Side-chain replacements in a nanobody against an FeS cluster biogenesis protein

The target is an FeS cluster biogenesis domain-containing protein from Thermoactinomycetaceae.

Target sequence: MEIQVTGPAAKALRSKQGSETVAWRLAAVHAGCGCGEDLLFEMERDHPRPDDVWLKAEGIPFLIDPHSRSYLDRKLVVDYCEERGTFTLKSDSQIYRSHIRL

Starting nanobody (numbered sequentially, not by an antibody scheme): DVQLVESGGGLVHPGGSLRLSCAASGRTPSNSVMGWFRQAPGKDREFVAAIFWDDGSTYYADSVQGRFTISRDNDKNSVYLQMNSLKPEDTAVYYCAARRLIYGSDDSGYKIYWGRGTQVTVSS

Computed backbone of the complex, before any changes:
Amino acid sequence: MEIQVTGPAAKALRSKQGSETVAWRLAAVHAGCGCGEDLLFEMERDHPRPDDVWLKAEGIPFLIDPHSRSYLDRKLVVDYCEERGTFTLKSDSQIYRSHIRL
Amino acid sequence: DVQLVESGGGLVHPGGSLRLSCAASGRTPSNSVMGWFRQAPGKDREFVAAIFWDDGSTYYADSVQGRFTISRDNDKNSVYLQMNSLKPEDTAVYYCAARRLIYGSDDSGYKIYWGRGTQVTVSS
């Protein structure tokens, strides 16, 4: 599994972390009726958990729990639209979540 | 397989200091992340600090930022946690952990290594 962070996304993420290193959690969360078919994907600041998988791109650490890892493709992309001020989490085959505001 | 051995725990008064050590068996790969978790009685194991072996960068939990310092010694394959200004809420078993950063599509055989833990007690 690997993650690519585009140039604009790296710049935007670094502006959010200030002088301290911040880890970003990528998570698949069940939503809606709770039947488990509706998944939302999130990117948010978090601290490591004991069983997290750690990734690093552009000097930025990312955390993925084992459950969420099963729903994500092996190659991820974090992109940023400067005009909208929002992030997109995607792969080659699908967009997991767009319009992410951090 | 990697074995991790912690040392340096003990009893200390509030405001005191301790230095924890974690020695790893064999050479630590350059893509390793080593660090510390802790578990207080009745609570889940929580993150304390980590050091990235590739560039020496560090990362801390908010609750210990500014009081704890993680460092490494490549020649001894060891990680240290300097704990200053200790508080009763820092009382826990401290576990050394080691894992690898995943760089690319091959993550087969990914494993997290844990030490047996060392007790830290902060009590007046």

All structures and binding outcomes described here are computed predictions, not measurements.

(1) Y59->K, in CDR2 of the binder, is predicted to destabilize the complex severely. The tyrosine lies against target loop residues T21, A23 and P48, whereas the lysine mutant cannot be placed reliably on the target. A flexible, charged chain is probably a poor substitute for a ring on this largely nonpolar patch. The starting design remains the baseline.

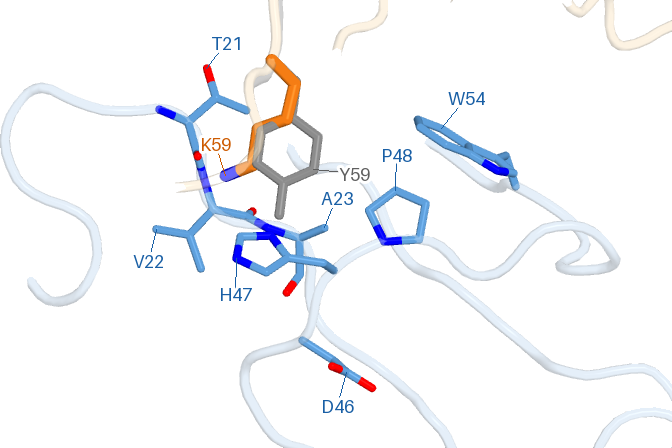
Y59->K overlaid on the earlier pose, with the old side chain gray, the new one orange, and target residues including T21, A23 and P48 blue. Only one of the repeated predictions is pictured each time, with dashes for its possible hydrogen bonds; the text counts only contacts that most of the models share.

(2) Y59->F + Y110->W + I112->V leaves computed binding about the same, and the baseline stands. F59 keeps the tyrosine's packing and adds target V22, suggesting that the ring matters more than its hydroxyl. In CDR3, W110 only grazes target V53 and R69, where Y110 rests on V53, and V112 trades packing on target D51 for a marginal contact with P50. Small gains and losses may cancel.

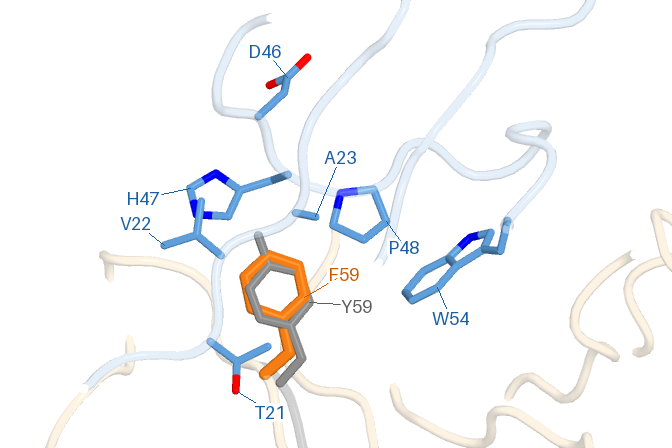
Y59->F beside target T21, V22, A23 and P48.

(3) With L101->M + G104->V, both in CDR3, computed binding goes down, and neither is kept. L101 contacts target W54 and K56, but methionine retains only K56. V104 preserves the glycine's main-chain hydrogen bond to target M1. Lost packing on the tryptophan is a plausible cost, although the two replacements cannot be separated.

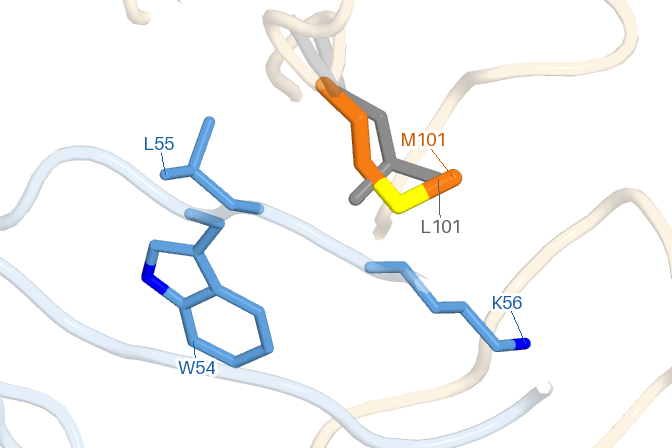
L101->M with target W54, L55 and K56.

(4) Y103->N, in CDR3, is favored by the calculation and becomes the baseline. Neither side chain engages much: tyrosine brushes target K56, and asparagine brushes M1 and E2. Elsewhere, binder L101 gains packing on target L55, and binder D62 is no longer close to the like charge of target E20. The benefit may therefore come indirectly, from a small shift in how the binder sits.

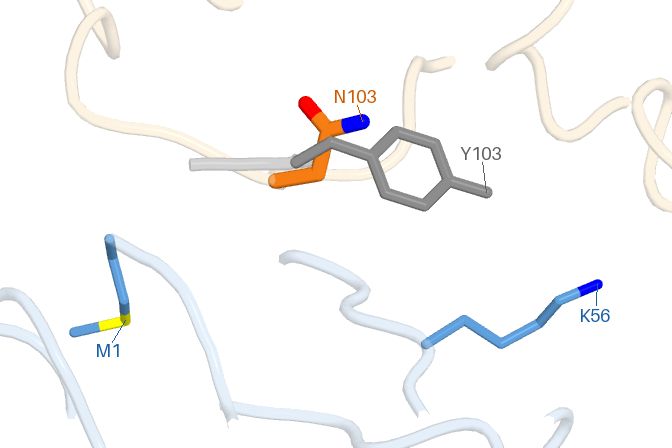
Y103->N with target M1 and K56.

(5) I102->Y + I112->N, in CDR3, is strongly disfavored and is not carried forward. Y102 keeps the main-chain hydrogen bond to target W54 and the contact with V53, but packs against L55 instead of M1. N112 exchanges packing on target D51 for a hydrogen bond to the P50 backbone, while binder framework residue R45 loses its contact with that proline. Either the bulkier ring or the loss of nonpolar packing could be responsible.

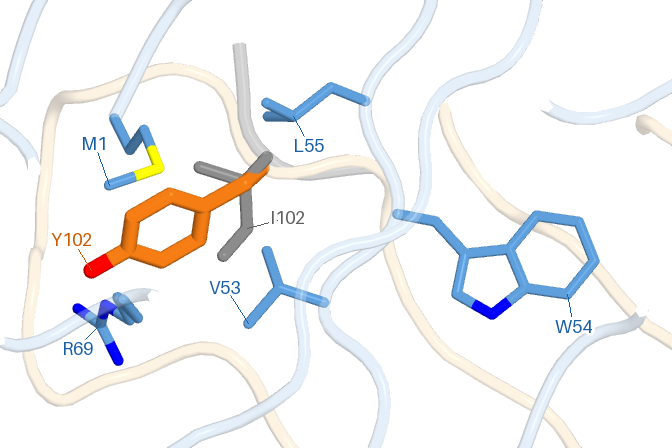
I102->Y among target M1, V53, W54, L55 and R69.

(6) Computed binding falls sharply with F52->V in CDR2, so phenylalanine stays. Its ring spans target strand residues W54, K56 and P61, and the valine mutant yields no dependable binding geometry. Valine is also hydrophobic, but is presumably too short to cover this surface.

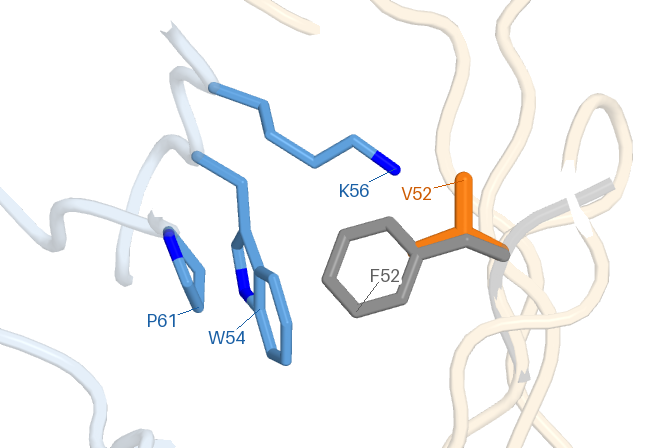
F52->V overlaid on the earlier pose, with target W54, K56 and P61.

(7) I112->K is predicted to destabilize the complex greatly and is dropped. Lysine forms a salt bridge with target D51, against which isoleucine packs. However, binder R45 loses target P50, binder R99 loses its hydrogen bond to the target D52 backbone, and binder L101 loses target L55. The new charge pair apparently does not repay the disturbance, as can happen when both charges are already well satisfied by water.

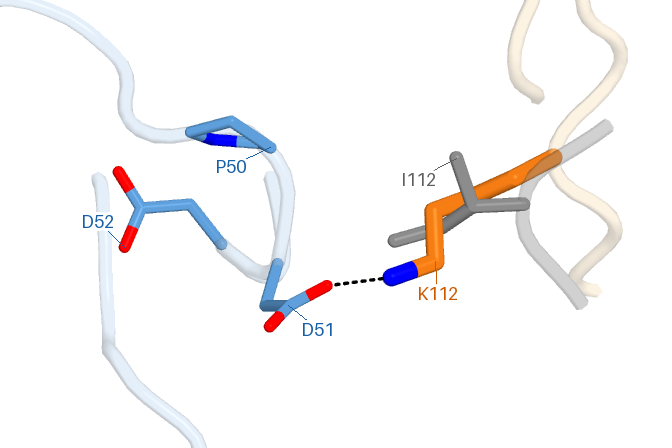
I112->K beside target P50, D51 and D52.

(8) The calculation strongly disfavors Y59->I + S105->N + Y110->F, leaving the baseline unchanged. I59 holds target T21 and P48 and reaches W54, but gives up A23 and the hydrogen bond that Y59 makes to the target D46 backbone in this baseline. In CDR3, N105 loses the serine's faint contacts with target M1 and R74, and F110 leaves target V53 to skim D52. Loss of the ring at 59 would fit mutants 1 and 2, but is not isolated here.

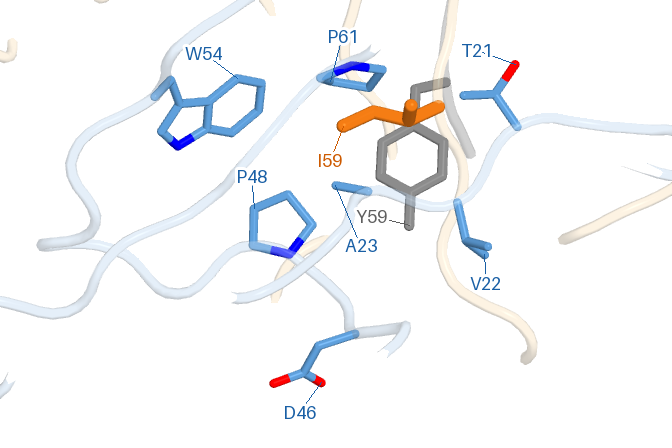
Y59->I with target residues including T21, A23, D46, P48 and W54.

(9) Computed binding goes up with R99->Y + S105->Y in CDR3, and both join N103 in the baseline. R99 hydrogen-bonds to the backbone of target P50 and D52 and lies against W54. Tyrosine gives up the D52 bond, keeps the other interactions and adds packing on P50. Y105 only brushes target M1, and binder D62 gains a backbone hydrogen bond with target H47. The contacts point to Y99 as the likelier contributor, though neither replacement is tested alone.

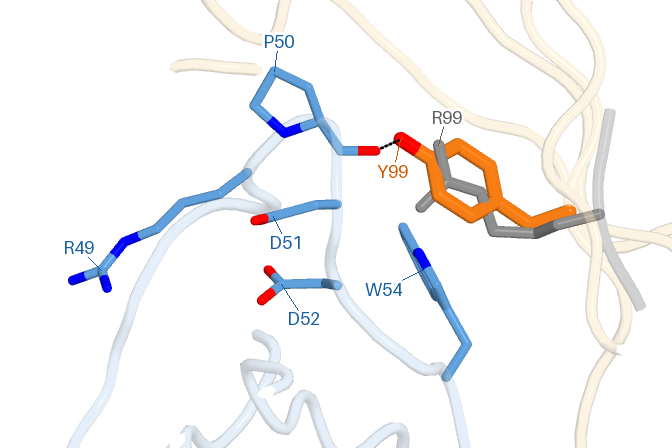
R99->Y with target R49, P50, D51, D52 and W54.

(10) Y99->W lowers computed binding steeply, and tyrosine is retained. Tryptophan still meets target W54 but neither packs against P50 nor hydrogen-bonds to its backbone. Binder V33 in CDR1 also loses target W54, and binder F47 and D62 lose their contacts with target H47. The larger ring seems unable to reproduce the tyrosine's geometry, and new contacts by binder N103 and Y110 do not compensate.

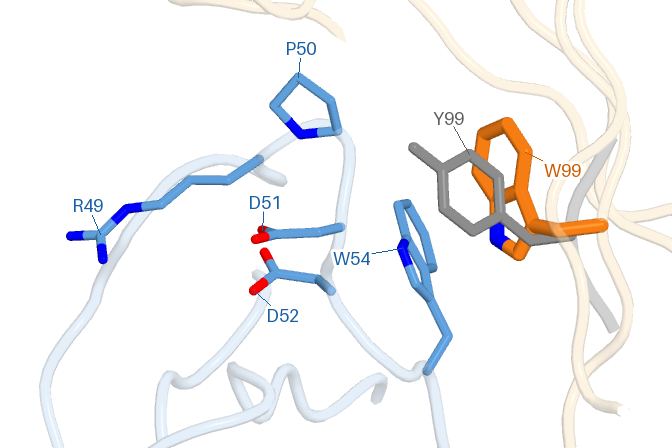
Y99->W beside the target R49 to D52 loop and W54.

(11) F52->Y + I102->L is predicted to destabilize the complex and is set aside. Y52 covers target W54, K56 and P61, as phenylalanine does. L102, however, loses the isoleucine's packing on target V53 and its main-chain hydrogen bond to W54, leaving only glancing contacts with M1, L55 and R69. This suggests a cost at 102, without excluding one from the added hydroxyl at 52.

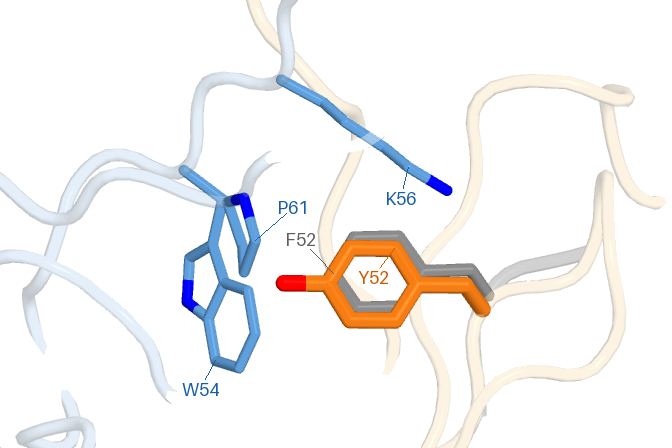
F52->Y with target W54, K56 and P61.

(12) G104->A is heavily disfavored by the calculation, so this baseline keeps its glycine. The main-chain hydrogen bond from G104 to target M1 disappears, and alanine finds no lasting contact. Binder D107 gains contacts with target M1 and R69, but binder Y99 and L101 lose packing on target P50 and W54, respectively. Such widespread change from a methyl group suggests that CDR3 rearranges in this sequence context.

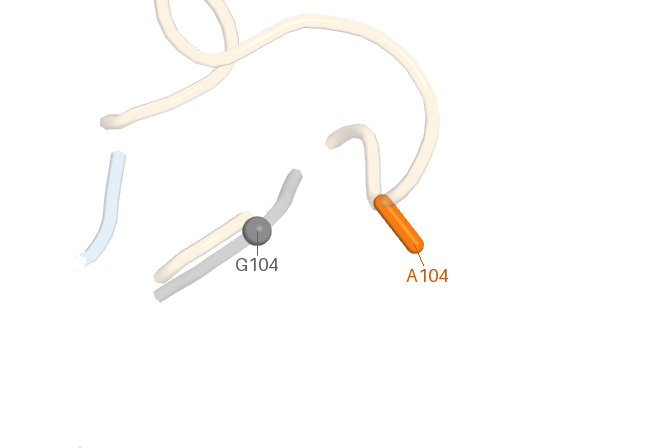
G104->A, with the earlier binder overlaid on the new pose and no target residue near enough to draw.

(13) With Y99->F + I112->Q, computed binding goes down and the baseline holds. Lacking the hydroxyl, F99 makes no hydrogen bond to target P50 and sits only loosely against P50 and W54. Q112 bonds to the P50 backbone in place of the isoleucine's packing on target D51. Both positions lose packing, and either may contribute.

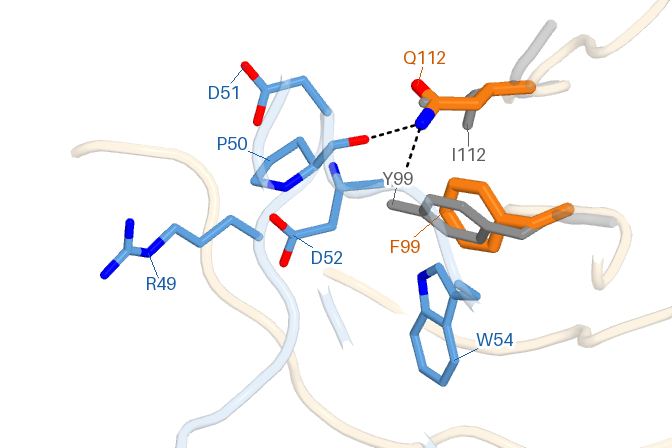
Y99->F + I112->Q around target P50, D51, D52 and W54.

(14) I102->G + N103->F + G104->A is predicted to stabilize the complex, and all three enter the baseline. G102 gives up packing on target V53, but its main chain now hydrogen-bonds to M1 as well as W54. F103 loses the asparagine's contact with target E2 and only grazes V53, while A104, no longer bonded to M1, rests against target R69. Binder F47 and A50 gain packing on target W54, and binder Q65 on target E20. Since G104->A alone is strongly disfavored, its effect evidently depends on its neighbors. Glycine at 102 may restore the loop's flexibility while taking over the bond to M1.

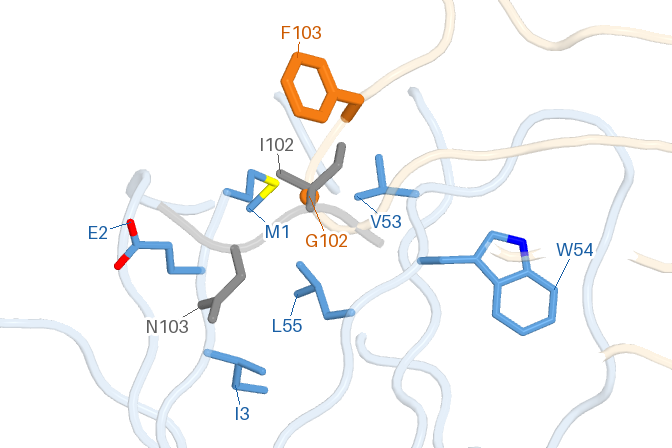
I102->G + N103->F with target M1, E2, I3, V53, W54 and L55.

(15) L101->V + G102->P + D106->G, all in CDR3, brings a large drop in computed binding and is discarded. L101 packs against target W54 and L55, whereas the shorter valine scarcely reaches W54. P102 loses the glycine's main-chain bonds to target M1 and W54, consistent with proline's constrained backbone and missing amide hydrogen. G106 removes the aspartate's salt bridge to target R69. Any of these losses could matter.

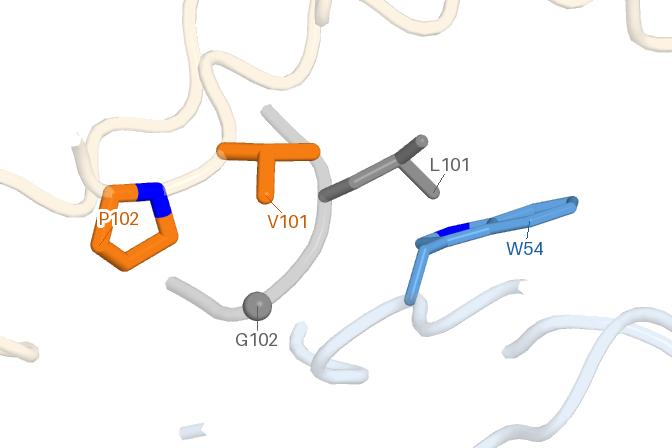
L101->V + G102->P near target W54, with the earlier binder overlaid on the new pose.

(16) L101->Y is predicted to destabilize the complex severely, and leucine stays. Tyrosine keeps target W54 and L55 and adds K56, so its own contacts do not explain the result. Elsewhere, binder F47 and A50 come away from target W54, and binder D62 loses its backbone bond with target H47. The larger ring may shift the binder at the expense of these contacts.

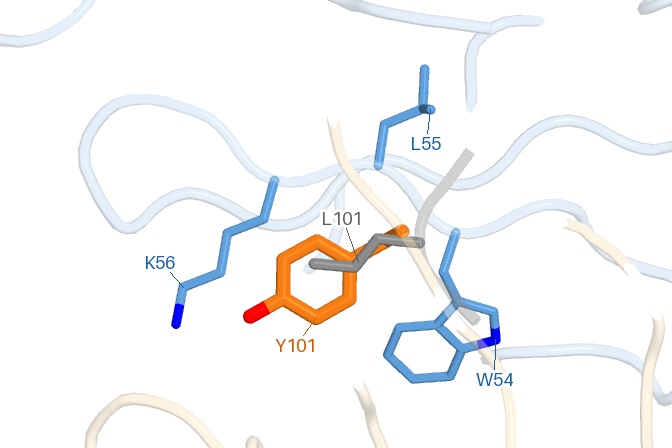
L101->Y with target W54, L55 and K56.

(17) Y99->F is disfavored by the calculation and is not adopted. Phenylalanine stays against target W54 but loses both the hydrogen bond and the packing at P50, and binder F47 loses target H47. Because only the hydroxyl is removed, this mutant supports the inference that it secures the ring against the target loop.

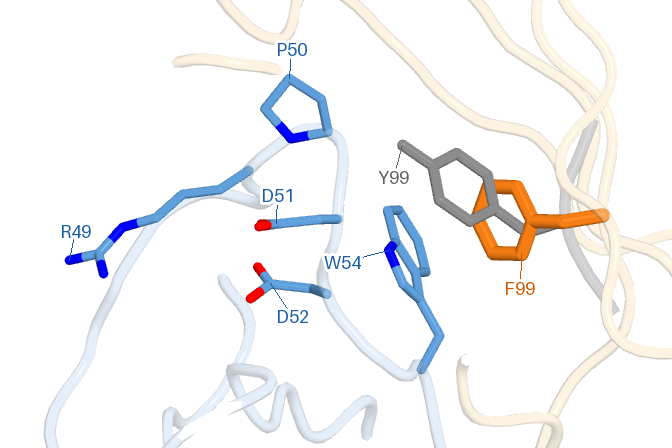
Y99->F with target R49, P50, D51, D52 and W54.

The best design overall is mutant 14, which differs from the start by R99->Y + I102->G + Y103->F + G104->A + S105->Y. Its computed binding is far better than that of the starting nanobody, and its interface is predicted with confidence.

Final sequence: DVQLVESGGGLVHPGGSLRLSCAASGRTPSNSVMGWFRQAPGKDREFVAAIFWDDGSTYYADSVQGRFTISRDNDKNSVYLQMNSLKPEDTAVYYCAAYRLGFAYDDSGYKIYWGRGTQVTVSS

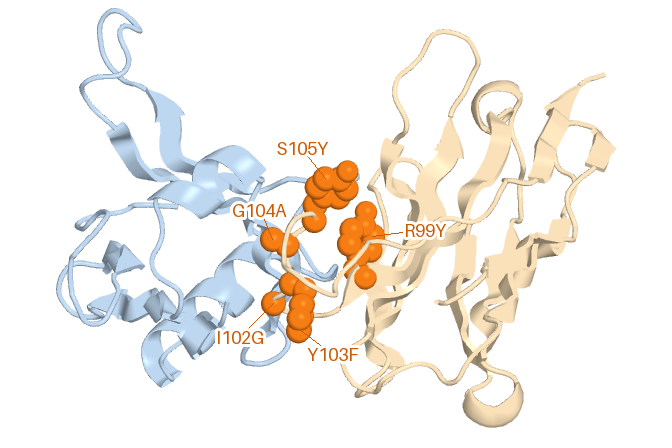
The final complex, with the target pale blue, the binder pale orange and the side chains that differ from the start as orange spheres.

The predictions favor a binder that surrounds target W54 with nonpolar side chains and covers the neighboring H47 to P50 loop. Binder V33, F47, A50, F52, Y99 and L101 enclose the tryptophan, while framework F37, F47 and W114 lie against the loop. The preferred side chains are an aromatic ring at 52 and 59, tyrosine at 99 for both packing and a hydrogen bond to target P50, leucine at 101, and probably a branched nonpolar residue at 112. CDR3 fares best when its main chain pairs with target M1 and W54, with a glycine at 102 or 104 according to the surrounding sequence. Acidic binder residues complete the modelled interface, D54 and D55 at target K56 and D106 and D107 at target R69, although none is tested alone.

The predictions argue against lysine at 59 or 112, valine at 52, tryptophan or phenylalanine at 99, tyrosine at 101 and, less certainly, proline at 102. They also discourage adding a local contact, even a salt bridge, at the price of existing packing around target W54 and P50.